Biochemist: A proline in the loop between a helix and a strand marks this site on the thiamine-binding protein domain-containing protein from Agaricomycetes. The binder is an antibody Fv, with its heavy chain (HC) and light chain (LC) each numbered sequentially.

The target sequence is: MEQNYDINMYLTVTLAPNSPYNKSPEALSTIHPLITHVGQVGALDDVQMLSVSKQGWAQRSEEVLASLKAAQGINRVDVQSLRQRSKRDEL

The starting design is: VH: EVQLVQSGAEVKKPGSSVKVSCKASGYTSTHGAISWVRQAPGQGLEWMGVIFLSGVIKNYAQKFQGRVTITADESTSTAYMELSSLRSEDTAVYYCARSRPGTSRYFQYWGQGTLVTVSS VL: NFMLTQPHSVSESPGKTVTISCTRSSGLIDFSLVQWYQQRPGSAPTTVIYETSKRPSGVPDRFSGSIDSSSNSASLTISGLKTEDEADYYCQSSEFGVLRLVFGGGTKLTVL

A model of the two together, with the target as the first chain:
Amino acid sequence: MEQNYDINMYLTVTLAPNSPYNKSPEALSTIHPLITHVGQVGALDDVQMLSVSKQGWAQRSEEVLASLKAAQGINRVDVQSLRQRSKRDEL
Amino acid sequence: EVQLVQSGAEVKKPGSSVKVSCKASGYTSTHGAISWVRQAPGQGLEWMGVIFLSGVIKNYAQKFQGRVTITADESTSTAYMELSSLRSEDTAVYYCARSRPGTSRYFQYWGQGTLVTVSS
Amino acid sequence: NFMLTQPHSVSESPGKTVTISCTRSSGLIDFSLVQWYQQRPGSAPTTVIYETSKRPSGVPDRFSGSIDSSSNSASLTISGLKTEDEADYYCQSSEFGVLRLVFGGGTKLTVL
């Protein structure tokens, strides 16, 4: 699934082995009202992608991060950034 | 398209239990959550609780804690709400409702409702 | 625990604009998203606004949602009122950190 960095910020969460979110990853959205569960990252079962609107992120990013870091069953939270190429060949 | 189809109306005596089913068409996985909301005659909407179809994560409104049990059968894409120790005040239409994928805090699809009448 | 308070009823003429308020009793409304549901008699509710100001597909743009931080309230605004808009309207929001959903008491809209 393609990401839309024009309107969203993306986060990844790394789940503990016994996390209740492993079986119900959509429930990660219950941690904060601004969180949307996007899906699993690659083939790894323990890494999930979340999104937050850019408007919501600008206003409440500290609360979102604090809520995720306080949640049981989440080992790590990473804010994703858009990778840019310095130069791109024509197709 | 998601459709939520609920079991039929029931008439119950005080002190008994009722179990209402909600079958989702278009569910093929553990995605999404099912909430239960009731509405007494002439009254507003009241949230009762939620379950994710894997059955692992659920939460109940404090008012119903101890009397409500929400369960799910992932293989049939069906959620159930059981309310015990029924009183006349439990007469209501009981709705199941589902959020958009990836969210859990609002409802996009609603079942048709199940009338439960508790009378002596 | 918090409550959402709505007026019991509002009325307005076809073609006009109505606003239905939804006031949160504790905690900032800015930290939770507000939904609006329409319910016609004998029918299940349907969603007209989600995430405070977004419309589901098929909901006309004459339905809009907003927040007023100073009054700790949300509003549903319906412009160009039609007789088919006559219904009960419920706001809904949630707590942080725990999945607990709360509905407002509902507002009966009469289109005269």

Structural biologist: All structures and outcomes here are computed, so statements about binding describe predicted interface quality, with no experiment behind them.

Biochemist: What does HC Thr30Trp/HC Gly102Val/LC Glu95Ile do?

Structural biologist: It is predicted to weaken binding, so the start remains the working design. HC Gly102 makes a backbone-to-backbone hydrogen bond with target His37, while the other two positions contribute little contact. The candidate has no reliable pose. Valine may disturb that backbone pairing, but the three substitutions cannot be separated.

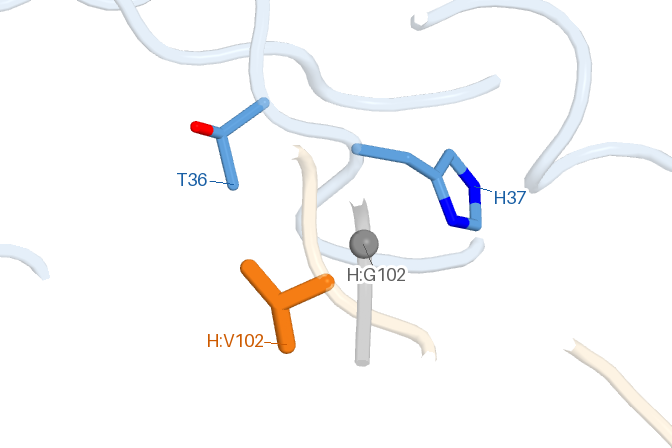
HC Gly102Val near target Thr36 and His37, laid onto the earlier pose, with the old side chain gray, the new one orange and target residues blue. Dashes in these pictures mark polar contacts in a single prediction; the text follows the consensus of the predictions, so the two can differ.

Biochemist: And LC Phe31Thr, in CDR-L1?

Structural biologist: Predicted affinity is about the same. Phenylalanine rests against target Arg60, whereas threonine hydrogen-bonds to it and packs against both it and Gln59. The polar contact may offset the lost ring. The working design keeps phenylalanine.

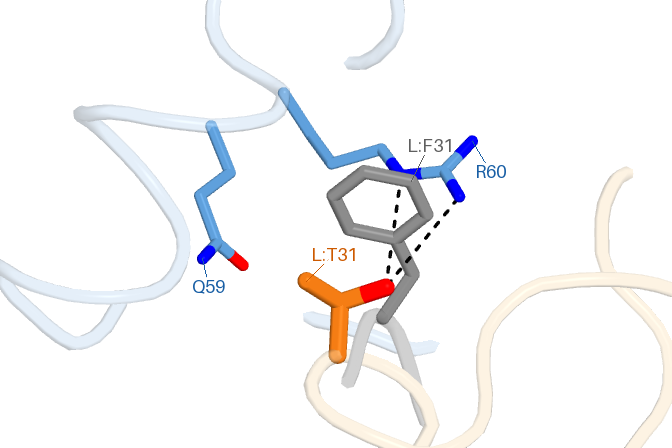
LC Phe31Thr with target Gln59 and Arg60, the old binder laid onto the new pose.

Biochemist: How does HC Gly32Ile fare?

Structural biologist: It comes out behind in the prediction. This CDR-H1 glycine hydrogen-bonds to target Glu26 through its backbone, and with isoleucine the binder cannot be placed with confidence. A branched side chain probably obstructs that close approach.

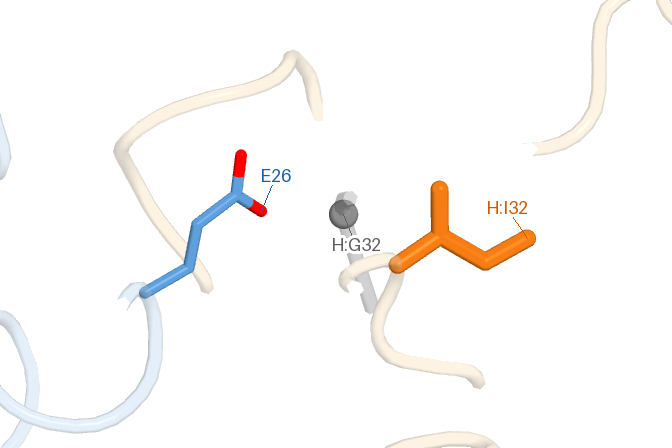
HC Gly32Ile beside target Glu26.

Biochemist: What about its neighbour, HC His31Lys?

Structural biologist: Predicted binding is essentially unchanged, so histidine stays. It lies against target Glu26, which lysine only grazes, forming no salt bridge despite its complementary charge. Elsewhere, LC Phe31 gains contact with target Gly56, and LC Leu33 loses target Leu34.

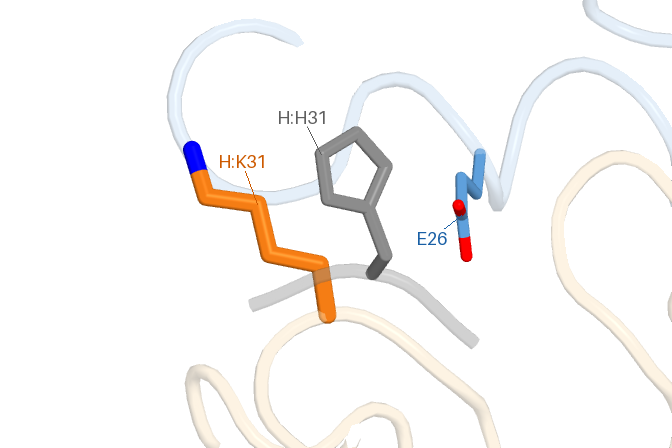
HC His31Lys beside target Glu26.

Biochemist: In CDR-H2, what happens with HC Phe52His?

Structural biologist: Predicted affinity is lower. Phenylalanine covers Glu26, Ala27 and Thr30 on a target helix, while the histidine candidate finds no dependable pose. Its smaller, more polar ring seems less suited to the methyl groups of that patch.

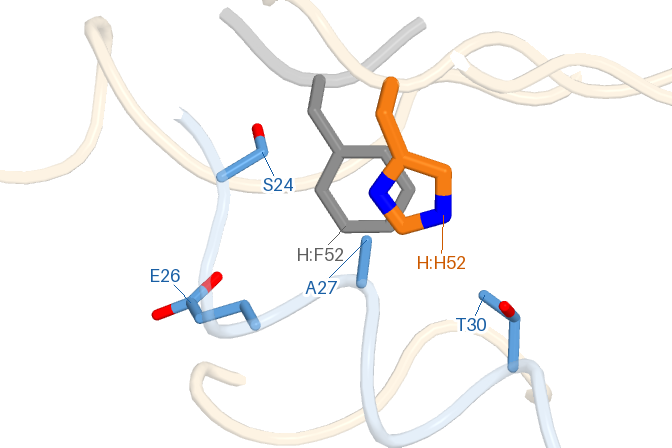
HC Phe52His with target Ser24, Glu26, Ala27 and Thr30.

Biochemist: And HC Ser54Trp, in the same loop?

Structural biologist: It is predicted to bind more weakly. Serine hydrogen-bonds to target Ser24, and with tryptophan the arrangement of the complex is uncertain. Losing the hydroxyl, adding bulk, or both could be responsible.

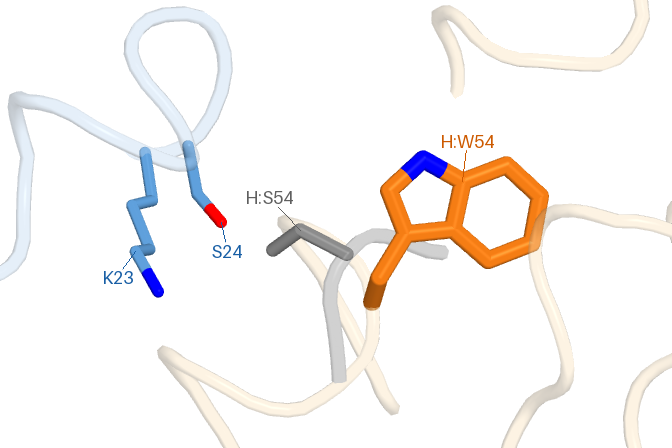
HC Ser54Trp laid onto the earlier pose, near target Lys23 and Ser24.

Biochemist: What comes of HC Phe107Leu, in CDR-H3?

Structural biologist: It is predicted to strengthen binding and becomes the working design. Neither residue consistently touches the target. However, LC Phe31 gains contacts with target Gln55 and Gly56, and LC Phe96 with target Glu63. The effect is presumably indirect, perhaps through how the loops settle together.

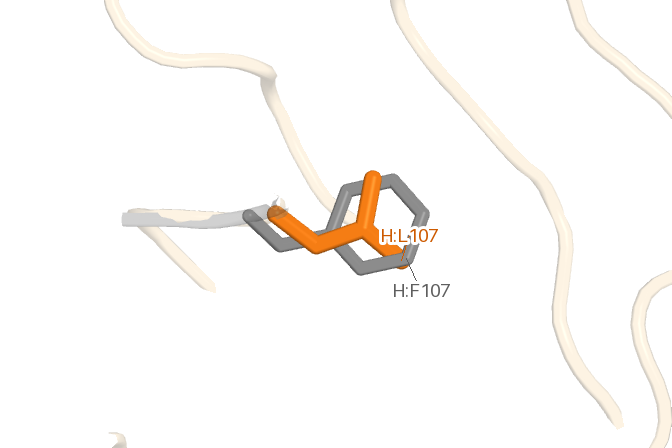
HC Phe107Leu, with no target residue close enough to draw.

Biochemist: How about HC Arg105Thr?

Structural biologist: It scores below the new working design. Arginine hydrogen-bonds to the backbone of target Thr30 and leans on Pro33, the loop proline. Threonine keeps the proline contact but loses the bond, probably for lack of reach. New packing between HC Ser104 and target Thr30 does not compensate.

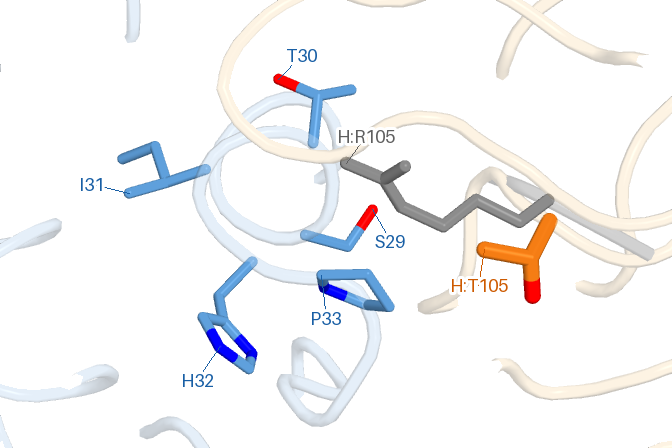
HC Arg105Thr with target residues Ser29 through Pro33.

Biochemist: And LC Leu99Asn, in CDR-L3?

Structural biologist: Binding is predicted to weaken. Both residues contact target Thr30, but HC Ser104 loses its hydrogen bond to target Ser29, even as HC Phe52 picks up target Ser24. A polar amide may suit the threonine's methyl group less well than leucine does.

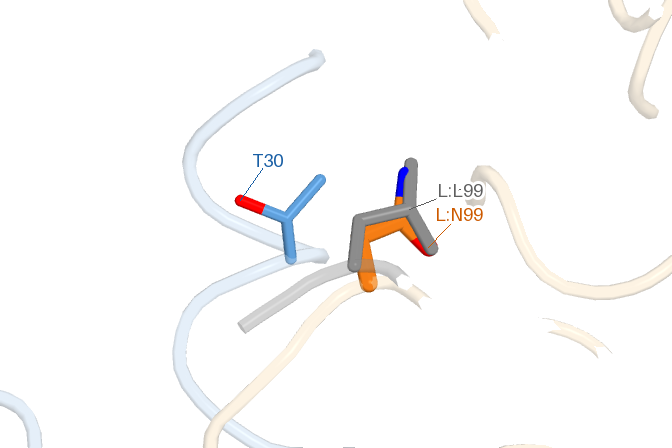
LC Leu99Asn beside target Thr30.

Biochemist: What does HC Thr103Asn do?

Structural biologist: It falls behind in the prediction. In the working design, this CDR-H3 threonine only brushes target Ser29 and Thr36, yet asparagine leaves the pose unresolved. Such light contacts do not explain the result.

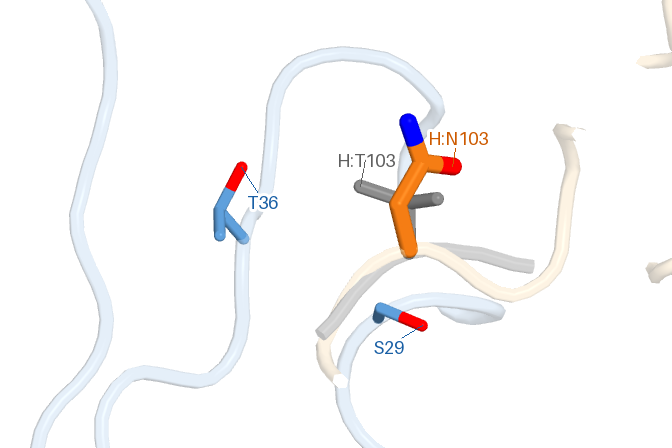
HC Thr103Asn with target Ser29 and Thr36.

Biochemist: Back in CDR-H2, what about HC Ile57Lys?

Structural biologist: Predicted affinity is far lower. Isoleucine sits against target Pro20, Tyr21 and Ala27, and the lysine candidate has no trustworthy placement. That patch is largely nonpolar, so burying a charge there is likely to be costly.

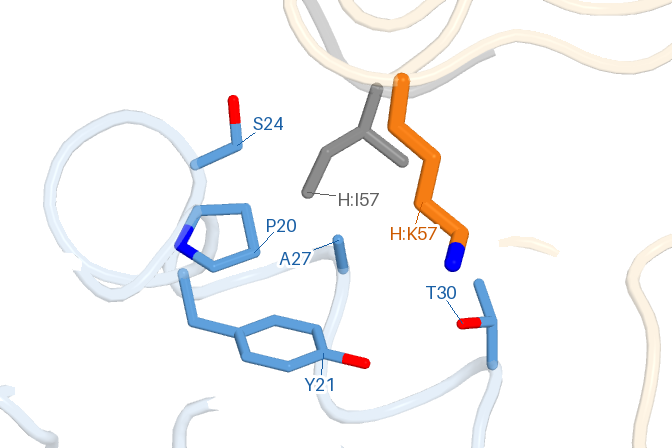
HC Ile57Lys with target Pro20, Tyr21, Ser24, Ala27 and Thr30.

Biochemist: And LC Ser32Ala?

Structural biologist: It comes out ahead in the prediction and is carried forward. Either residue at this CDR-L1 position just skims target Pro33, so the contacts offer no clear explanation. Removing a hydroxyl beside a nonpolar ring might help.

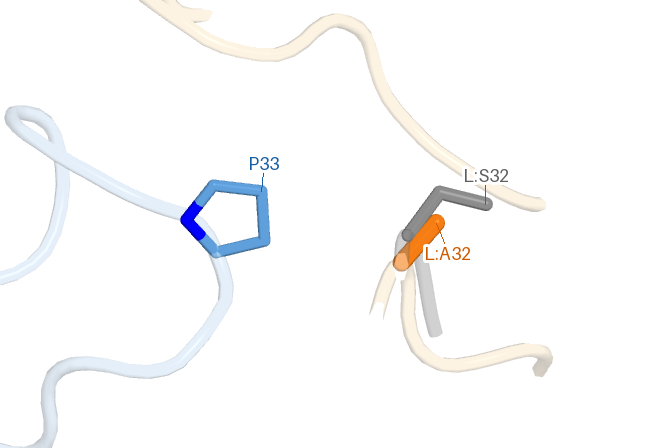
LC Ser32Ala beside target Pro33.

Biochemist: How does LC Phe31Thr behave in this background?

Structural biologist: It scores about level with the working design and is not kept. Phenylalanine now spreads over target Leu34, Gln55, Gly56, Gln59 and Arg60. Threonine retains Leu34 and Arg60 and hydrogen-bonds to the latter, while LC Leu33 gains target Leu34. Broad packing and a focused polar contact appear to trade evenly.

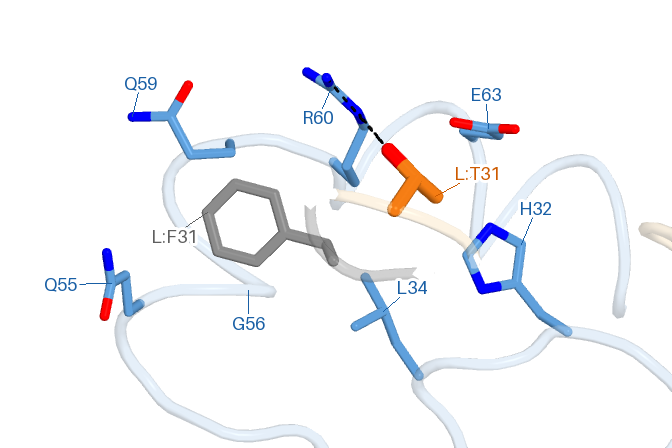
LC Phe31Thr with nearby target residues, including Leu34, Gln59 and Arg60.

Biochemist: What happens with HC Ile57Phe?

Structural biologist: It is predicted to bind more tightly and becomes the working design. Phenylalanine keeps the contacts with target Pro20, Tyr21 and Ala27 and adds Ser24. HC Arg105 gains a hydrogen bond to the backbone of target Ser29, while the backbone of HC Ser104 loses its bond to that residue. Taken with lysine, this suggests the patch prefers a nonpolar side chain and has room for a ring.

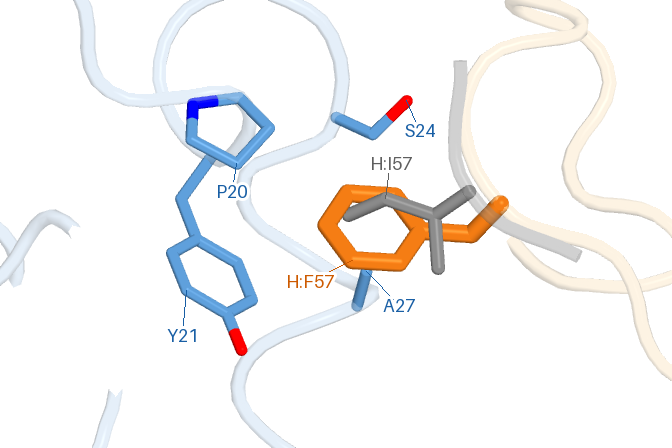
HC Ile57Phe with target Pro20, Tyr21, Ser24 and Ala27.

Biochemist: And HC Tyr106Ile/LC Phe31Thr/LC Arg100Tyr?

Structural biologist: Predicted affinity is higher, and all three are carried forward. LC Thr31 gives up the ring's wider packing but touches and hydrogen-bonds to target Arg60. The other two positions, in CDR-H3 and CDR-L3, have no persistent target contact before or after. HC Arg98 gains a salt bridge with target Glu26, HC Ser104 recovers its backbone bond to target Ser29, and LC Leu33 meets target Leu34. The threonine alone is neutral in earlier backgrounds, so the loops may be rearranging, but no single substitution can take the credit.

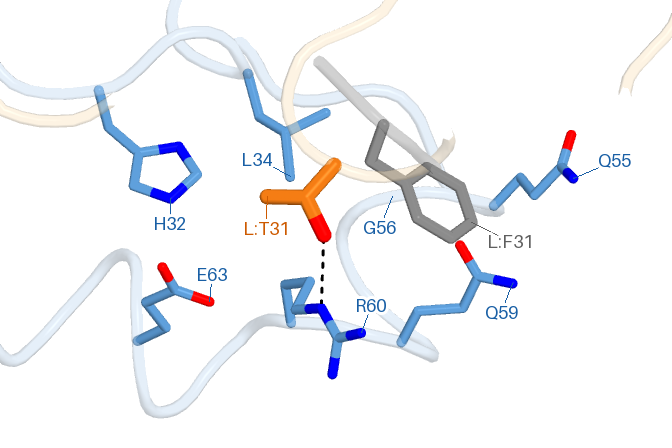
LC Phe31Thr amid target residues including Leu34, Gly56, Gln59 and Arg60.

Biochemist: What about HC Ser29His/HC Gly102Leu/LC Leu28Gln?

Structural biologist: It scores far below the working design and has no convincing pose. Beforehand, HC Ser29 only grazes target Glu26, as LC Leu28 does target Arg60, whereas HC Gly102 pairs with the backbone of target His37. Replacing the glycine is again a plausible cause, though it is not isolated.

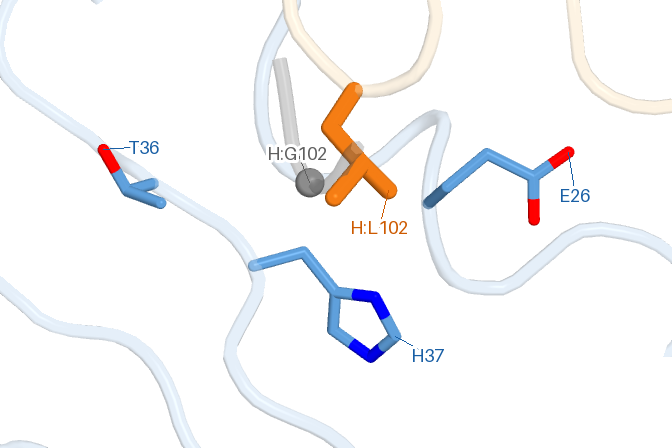
HC Gly102Leu with target Glu26, Thr36 and His37.

Biochemist: How does HC Arg105Tyr/LC Leu33Pro/LC Tyr100Gly fare?

Structural biologist: It is predicted to bind far more weakly. HC Tyr105 keeps arginine's packing and its bond to the backbone of target Thr30, but loses the one to Ser29. LC Pro33 touches target Pro33 as well as Leu34, and LC position 100 still lacks steady contact. LC Ala32 and LC Phe96 gain packing, but HC Val56 loses target Pro20, and LC Thr31 its bond to target Arg60. The lost hydrogen bonds may outweigh the added packing, and proline and glycine could also reshape their loops.

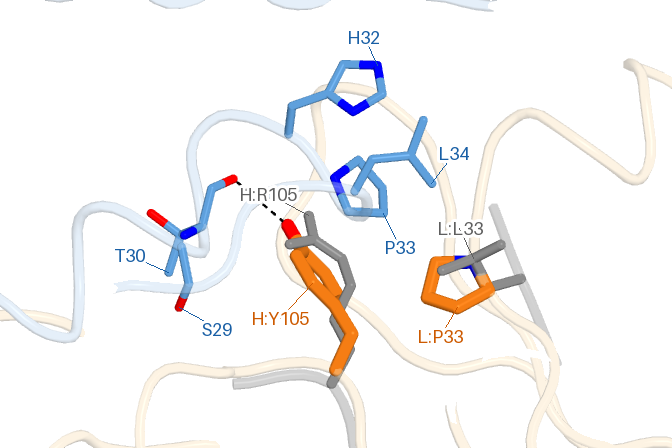
HC Arg105Tyr/LC Leu33Pro with target Ser29, Thr30, His32, Pro33 and Leu34.

Biochemist: Which design ranks highest overall?

Structural biologist: The one carrying HC Ile57Phe/Tyr106Ile/Phe107Leu and LC Phe31Thr/Ser32Ala/Arg100Tyr. It comes out far ahead of the start in the prediction, with a confidently modelled interface.

Its sequence is: VH: EVQLVQSGAEVKKPGSSVKVSCKASGYTSTHGAISWVRQAPGQGLEWMGVIFLSGVFKNYAQKFQGRVTITADESTSTAYMELSSLRSEDTAVYYCARSRPGTSRILQYWGQGTLVTVSS VL: NFMLTQPHSVSESPGKTVTISCTRSSGLIDTALVQWYQQRPGSAPTTVIYETSKRPSGVPDRFSGSIDSSSNSASLTISGLKTEDEADYYCQSSEFGVLYLVFGGGTKLTVL

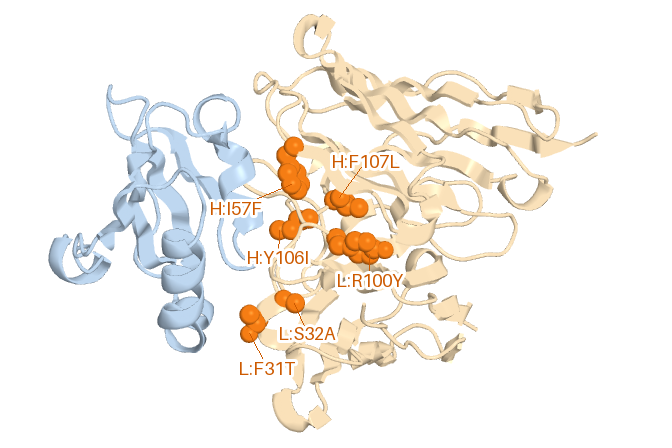
The whole final complex, with the target pale blue, the binder pale orange and side chains that differ from the start as orange spheres.

Biochemist: So what does this target want from a binder?

Structural biologist: Along the target's stretch from Pro20 to Thr30, the predictions favor nonpolar side chains: phenylalanine at HC 52 and leucine at LC 99. Phenylalanine is also preferred at HC 57, although it is not among the final model's main contacts.

They also favor well-placed polar partners. HC Ser54 bonds to target Ser24, HC Ser104 to target Ser29, and the long HC Arg105 to the target backbone while resting on its Pro33. The final model adds salt bridges from HC Arg98 to target Glu26 and from LC Asp30 to target Arg60, beside which LC 31 accepts threonine or phenylalanine. Glycine is favored at HC 32, and probably HC 102, where the binder's own backbone makes the bond. Positions with little or no contact matter too, with leucine preferred at HC 107 and alanine at LC 32.

The predictions argue against charged or polar groups on the nonpolar patches, bulk at the glycines or HC Ser54, asparagine at HC 103, and a short side chain at HC 105.